# Nanobody mutations at the interface with dimethylmenaquinone methyltransferase

The target is dimethylmenaquinone methyltransferase from Sneathiella.

Target sequence: MLTEGEQRLKDIEQRLRGSHSASFSEQAVEREGDEVDERLEESVTREIALIRFALERISSGEYQTCSSCGEEINEARLKALPYTTICINCAEKG

Starting nanobody, numbered sequentially along the chain: EVQLVESGGGLVQPGGSLRLSCAASGFGFEYFIMSWVRQAPGKGLEWIGRINDVGLAEYNPSLESLVTISRDNSKNTLYLQMNSLRAEDTATYYCARDPDGSLSKSPDGLDYWGQGTTVTVSS

Backbone model:
Amino acid sequence: MLTEGEQRLKDIEQRLRGSHSASFSEQAVEREGDEVDERLEESVTREIALIRFALERISSGEYQTCSSCGEEINEARLKALPYTTICINCAEKG
Amino acid sequence: EVQLVESGGGLVQPGGSLRLSCAASGFGFEYFIMSWVRQAPGKGLEWIGRINDVGLAEYNPSLESLVTISRDNSKNTLYLQMNSLRAEDTATYYCARDPDGSLSKSPDGLDYWGQGTTVTVSS
Repeated sequence: MLTEGEQRLKDIEQRLRGSHSASFSEQAVEREGDEVDERLEESVTREIALIRFALERISSGEYQTCSSCGEEINEARLKALPYTTICINCAEKG
Repeated sequence: EVQLVESGGGLVQPGGSLRLSCAASGFGFEYFIMSWVRQAPGKGLEWIGRINDVGLAEYNPSLESLVTISRDNSKNTLYLQMNSLRAEDTATYYCARDPDGSLSKSPDGLDYWGQGTTVTVSS
């Protein structure tokens, strides 16, 4: 579970960094859509940050620990919501 | 109490566009996968798509070119943008909560549903 989750997160990061490099290589045409390029860059950067945070939680042994109540986050929930830090019970409470 | 209230339905001409809203309350909306489902008159439920907690959406392949799902977590609101509407898109549209992120792309496993908003596509 954690090993598979960790590898999946690293795979996603690699794809996003590859896409970011391709976008950077195309800056020569950016005068056509600077605002669009900025939004794409922000989205990719934000997702990479979420991935890095999740990987840090894996490294510290906290990936499956609810940040609100300390109980275990269900494995199926982490597969569906890889970046969540909140178990289902705390999510229902808001 | 969990509540989901859809709005924005109505009569629209073929080729038109419409945006539906779903106001959520009574739970931590930002922490849940949310789905849109529709039901045409006399037909079964058809899953449209879902959106996860960070704004990444998945769609029924047959509808992917027609719909866009988004969310605004600061307003606890889920959106469905529909374009190039046809008469066959006439249906009641429901928002629903997906508590476990089911791997099946279907209405199964959705635990709370709104009452629906009706979209009629007719000239």

All structures and binding effects described here are computed, and none is measured.

## CDR2 and peripheral loop positions

The CDR2 mutation L56I is evaluated for its effect on binding, and the prediction is favorable. Binder L56 only grazes target E47, whereas I56 lightly touches both E47 and target Y83. Isoleucine branches closer to the backbone and may fit this edge of the site better, although such faint contacts explain little. The mutant becomes the parent sequence, on which further mutations are made and against which they are judged.

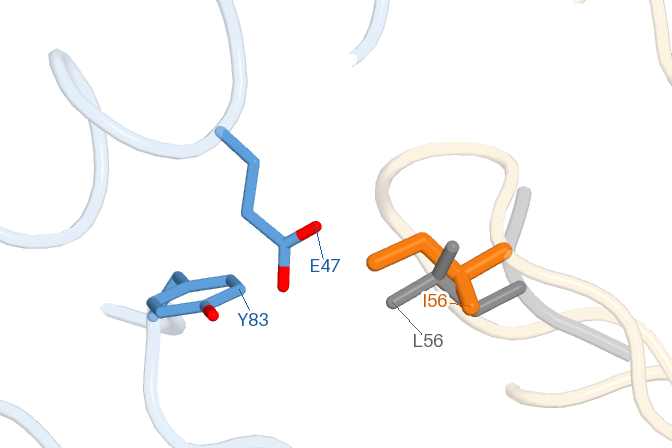
L56I is shown with the old side chain in gray, the new one in orange, and target E47 and Y83 in blue. These views use one predicted model apiece and draw its polar contacts as dashes; the text follows the consensus of the predictions, so the two can differ.

With D53N, also in CDR2, the modelled complex seems far more loosely bound. Binder D53 rests against target L81, while the mutant cannot be placed on the target with confidence. Asparagine keeps the size of aspartate but lacks its charge, which suggests that the carboxylate matters, though a contact with leucine does not explain why. D53 is retained.

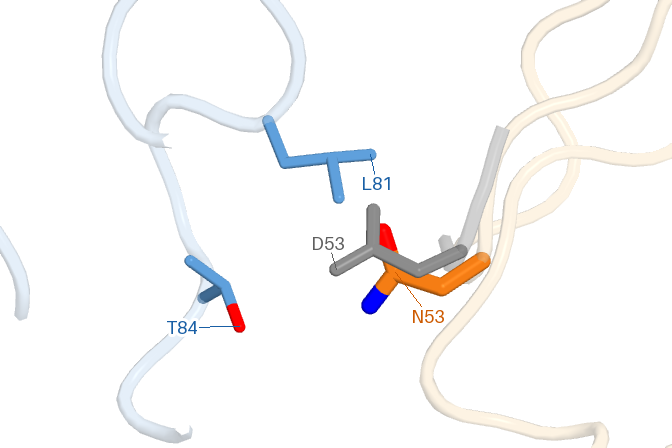
The D53N mutant is laid onto the parent pose beside target L81 and T84.

S104L, applied to CDR3, yields a binder predicted to be about equivalent to the parent sequence. Neither serine nor leucine makes lasting contact with the target, so the added hydrophobic surface appears to go unused. Elsewhere, the backbone of binder V54 gains a hydrogen bond to target R46, without evident benefit. The mutation is not kept.

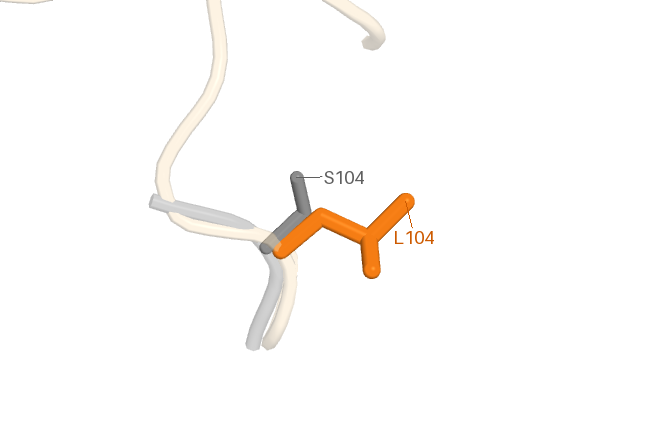
S104L is shown with no target residue close enough to draw.

With E30R in CDR1, the predicted affinity stays about where it was. Neither side chain engages the target steadily, which probably explains why even a charge reversal is tolerated. The parent sequence keeps E30.

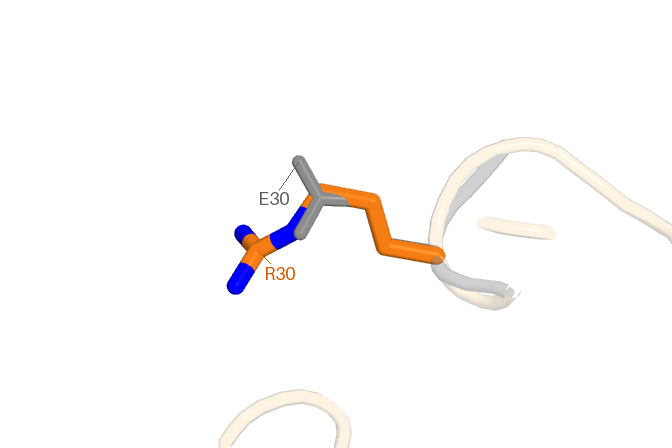
E30R appears without any nearby target residue.

For P107V in CDR3, the computed effect on binding is neutral. Proline has no persistent target contact here, and valine acquires none. The backbone restraint of the proline ring seems to matter little at this position, and the mutation is set aside.

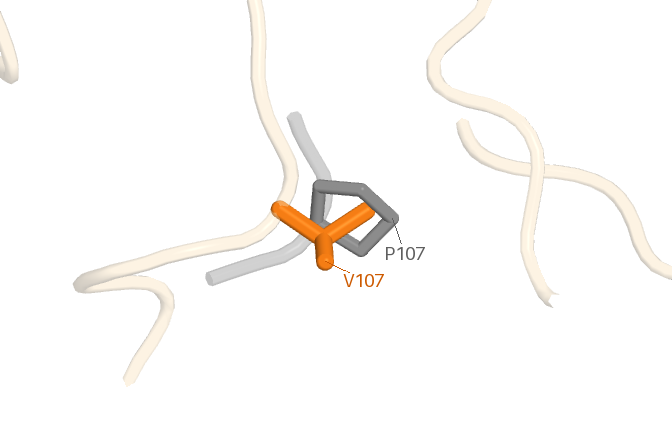
P107V is shown with the target out of drawing range.

With N52D in CDR2, the modelled complex seems about as tightly bound as before. Both asparagine and aspartate merely brush target L81, and the new charge finds no partner. The choice between amide and acid thus appears much less important here than at neighboring binder position 53. N52 stays.

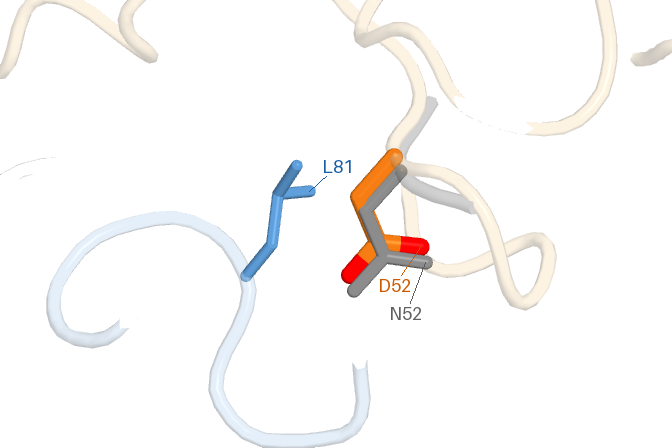
N52D is shown next to target L81.

## CDR3 and the CDR1 backbone contact

D98N, applied to CDR3, yields a far tighter predicted binder. Residue 98 has no stable target contact before or after the mutation, and the changes appear elsewhere. Binder D100 now forms a salt bridge with target R77 and lies against both R77 and target I88. Binder D111 also no longer sits close to the like charge of target E92. Removing a negative charge plausibly lets this acidic loop settle into a more complementary arrangement. D98N joins L56I in the parent sequence.

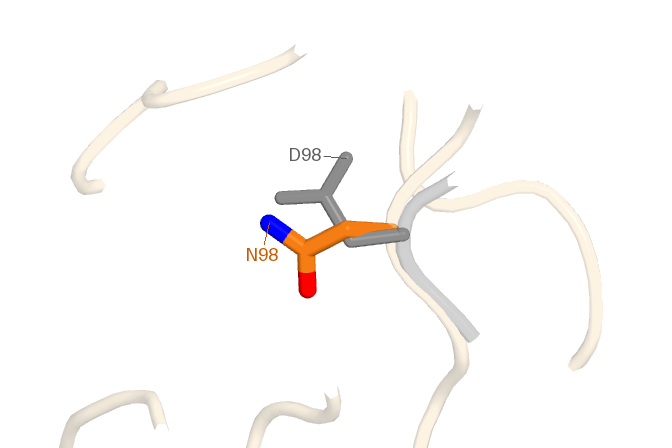
D98N is shown with no target residue near enough to include.

With G28S in CDR1, the predicted affinity falls sharply. Binder G28 forms a backbone-to-backbone hydrogen bond with target A91. Serine preserves it, sits against A91 and adds hydrogen bonds to the backbone of target A91 and K93. These added contacts do not account for the loss. One possibility is that the loop needs a backbone conformation that glycine adopts most easily. G28 is retained.

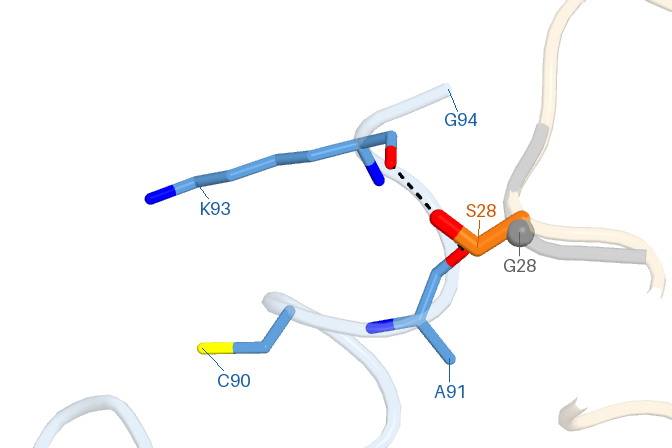
G28S is shown with target C90, A91, K93 and G94.

S102G in CDR3 is assessed for its effect on binding, and the prediction is neutral. Binder S102 skims target A80, and glycine gives up that contact. So light a touch apparently contributes little, and the parent sequence is unchanged.

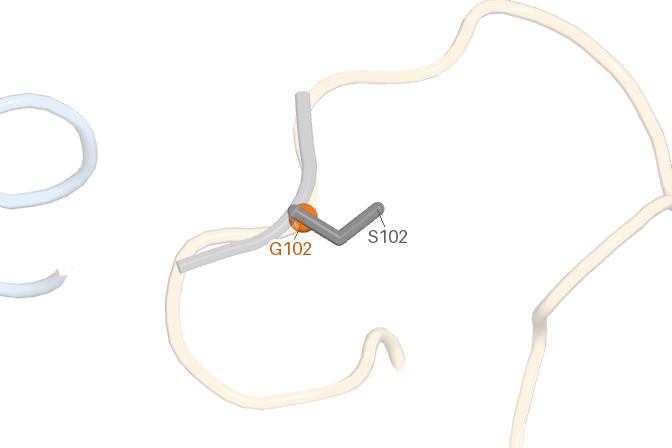
S102G appears with no target residue within drawing distance.

With G101W in CDR3, the modelled complex seems more loosely bound. Binder G101 lightly touches target A76, R77 and A80, whereas tryptophan grazes only A76. Binder I33 gains contact with A80, but the salt bridge from binder D100 to target R77 is lost. The bulky ring probably disturbs the loop arrangement that supports this charge pair, and the mutation is dropped.

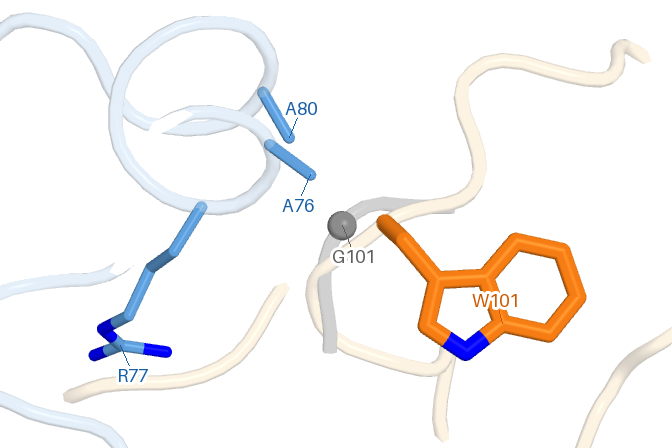
G101W is shown with target A76, R77 and A80.

## Packing surfaces of CDR2 and CDR1

V54A, applied to CDR2, yields a looser predicted binder. Binder V54 nestles against target L50 and Y83. Alanine keeps the Y83 contact and gains a hydrogen bond from its backbone to target R46, but no longer reaches L50. The lost hydrophobic packing seems to outweigh the new polar contact, so V54 remains.

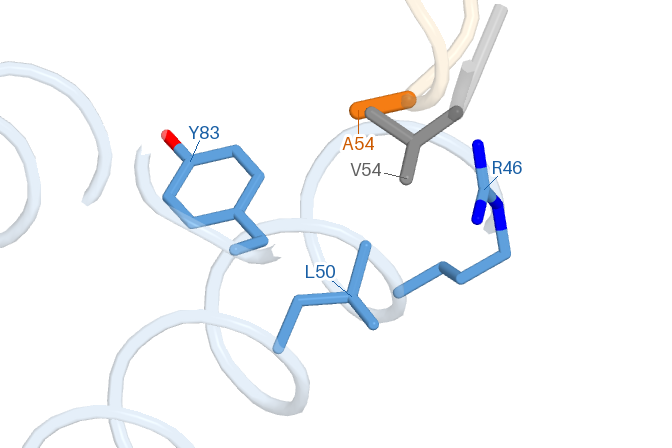
V54A is shown with target R46, L50 and Y83.

With G28H in CDR1, the computed affinity falls. Histidine preserves the backbone hydrogen bond to target A91 and adds packing against target A91, K93 and G94. Meanwhile binder I56, which in the current parent sequence sits firmly against target E47, loses that packing. Added bulk in CDR1 may therefore carry a cost elsewhere in the interface. The mutation is not adopted.

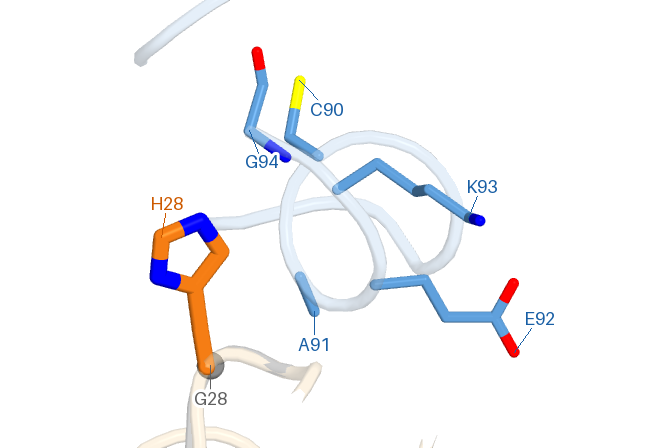
G28H is shown beside the target segment from C90 to G94.

For G28F at the same position, the predicted effect on binding is unfavorable. Like histidine, phenylalanine keeps the backbone bond, lies against target A91, K93 and G94, and costs binder I56 its packing with target E47. Binder F27 gains contact with target E92, but the extra contact around CDR1 apparently does not compensate for replacing glycine. The parent sequence stands.

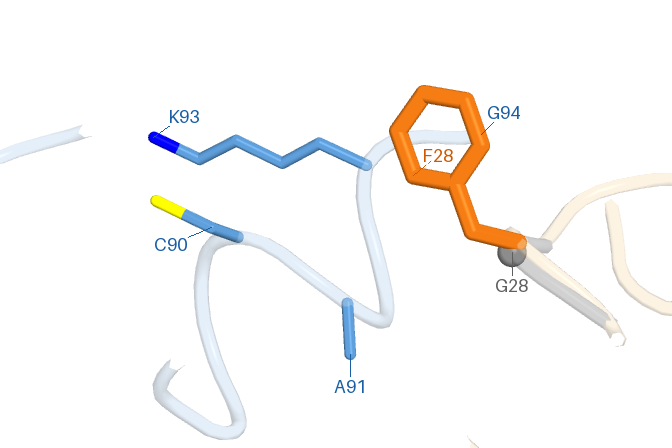
G28F is shown with target C90, A91, K93 and G94.

With I56V in CDR2, the modelled complex seems about as tightly bound as the parent. Isoleucine presses against target E47, while the shorter valine only just reaches it. Both branch at the beta carbon, unlike the original leucine, so that shape may matter more than the extent of the contact. I56 is kept.

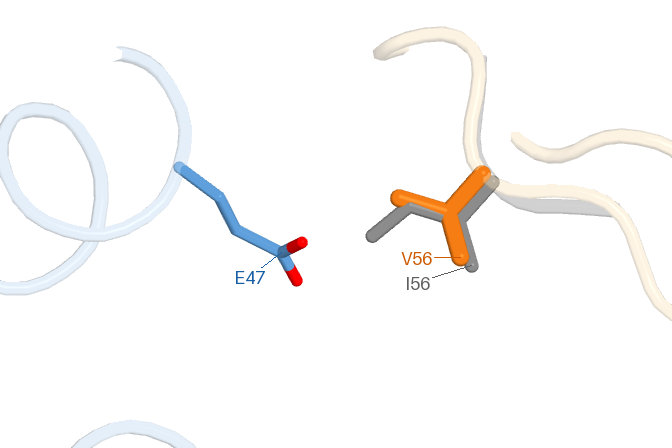
I56V is shown next to target E47.

F32G, applied to CDR1, yields a far looser predicted binder. The ring of binder F32 lies across target I88, A91 and E92, and glycine holds none of these contacts. Binder I33 picks up a contact with target A80, but this is probably a poor substitute for burying an aromatic ring. Glycine may also make the loop more mobile. F32 is retained.

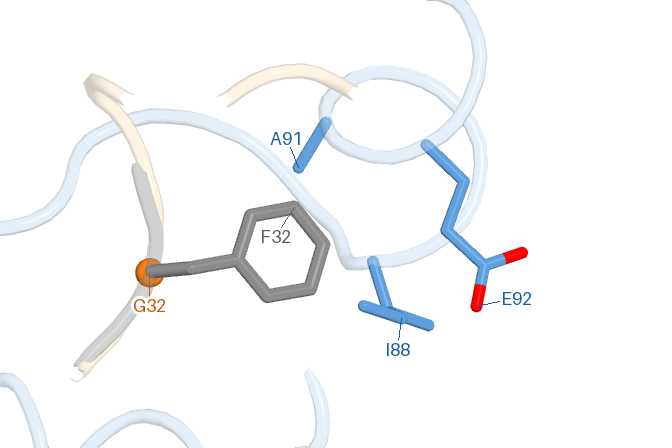
F32G is shown with target I88, A91 and E92.

## Polar contacts of CDR3 and CDR1

With D100W in CDR3, the predicted affinity falls steeply. Binder D100 pairs with the positive charge of target R77 and fits against R77 and target I88. Tryptophan is uncharged and much larger, so it cannot form the salt bridge and may crowd the site. The mutant has no reliable binding pose, leaving its contacts unknown, and it is discarded.

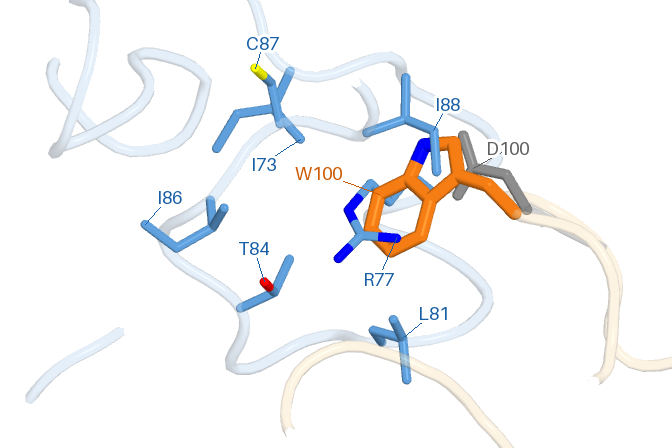
The D100W mutant is laid onto the parent pose among target residues including R77, L81, I86 and I88.

D100L is evaluated at the same position, and the binding prediction is strongly unfavorable. Again the mutant cannot be positioned with confidence. Leucine is much closer to aspartate in size, so the bulk of tryptophan is unlikely to be the whole explanation. Both results point to the lost negative charge opposite target R77, and D100 stays.

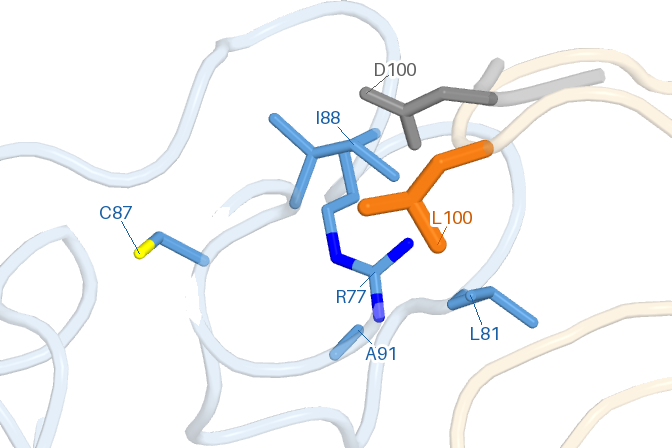
The D100L mutant is laid onto the parent pose with target R77, L81, C87, I88 and A91.

With G28N in CDR1, the modelled complex seems more loosely bound. Asparagine retains the backbone bond to target A91, rests against that residue and forms hydrogen bonds to the backbone of target C90 and K93. The contacts again leave the loss unexplained. Small, polar and aromatic replacements all fare worse, consistent with a conformational preference for glycine, which is kept.

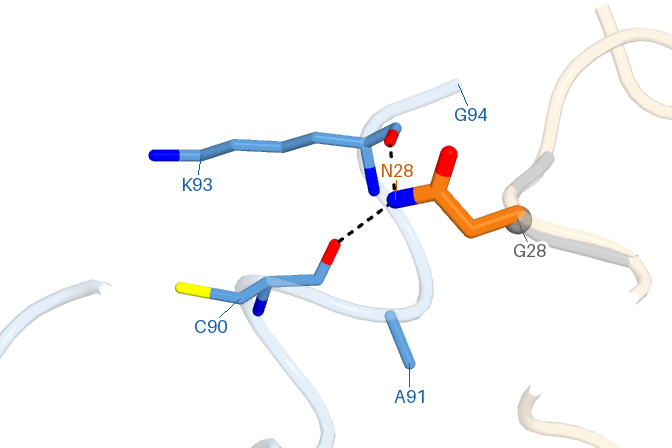
G28N is shown with target C90, A91, K93 and G94.

R97P, applied at the base of CDR3, yields a far looser predicted binder. The salt bridge from binder R97 to target E92 disappears, proline makes no lasting contact, and the nanobody shifts on the target. Binder D100 also loses its salt bridge with target R77 and its packing against R77 and I88. Binder F27, I33 and P107 gain contacts with target E92, A80 and N74, respectively, without making up the difference. Besides removing a charge, proline probably distorts the loop. R97 is retained.

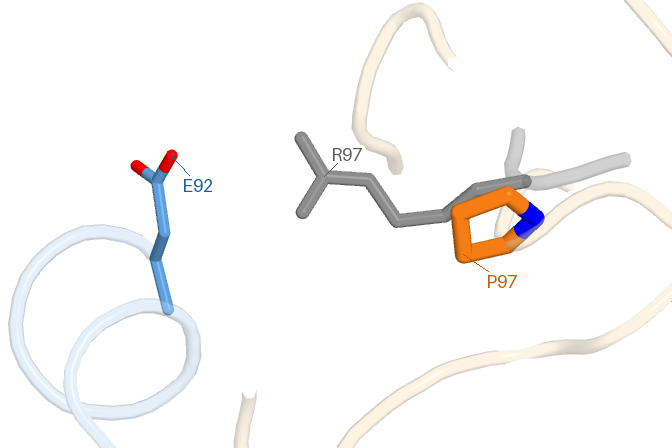
R97P is shown with target E92.

## The interface as a whole

The best design carries L56I and D98N. It is predicted to bind far better than the starting nanobody, and its interface is modelled with confidence.

Final sequence: EVQLVESGGGLVQPGGSLRLSCAASGFGFEYFIMSWVRQAPGKGLEWIGRINDVGIAEYNPSLESLVTISRDNSKNTLYLQMNSLRAEDTATYYCARNPDGSLSKSPDGLDYWGQGTTVTVSS

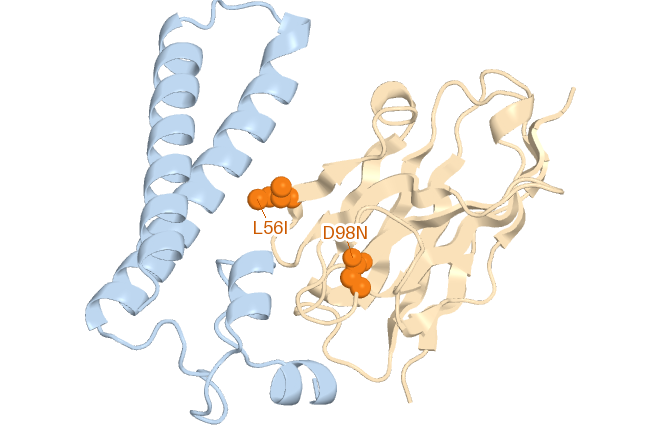
The whole final complex is shown with the target in pale blue, the binder in pale orange, and the side chains changed by L56I and D98N as orange spheres.

The predictions favor a binder whose CDR3 complements the target's charges, with R97 opposite target E92 and D100 opposite target R77. Neutral asparagine is preferred to aspartate at binder position 98, apparently because it helps D100 engage. In CDR1, the predictions favor glycine at 28, bonded through its backbone to target A91, and an aromatic ring at 32 against target I88, A91 and E92. In CDR2, they favor aspartate at 53, a hydrophobic side chain at 54 large enough to reach target L50 and Y83, and isoleucine or valine at 56.

Other modelled contacts are untested by mutation. Binder Y31 lies against target I86 and A91 and bonds through its backbone to target R77, while binder I33 and L103 meet target L81 and A80, respectively. The substitutions tried at binder positions 30, 52, 102, 104 and 107 make little predicted difference.

The predictions argue against adding a side chain at binder position 28 or a bulky one at 101, trimming the packing residues at 32 and 54, replacing the aspartates at 53 and 100 with neutral residues, and placing proline at 97. They favor preserving the salt bridges, the hydrophobic packing and the loop glycines at 28 and 101 over simply adding contacts.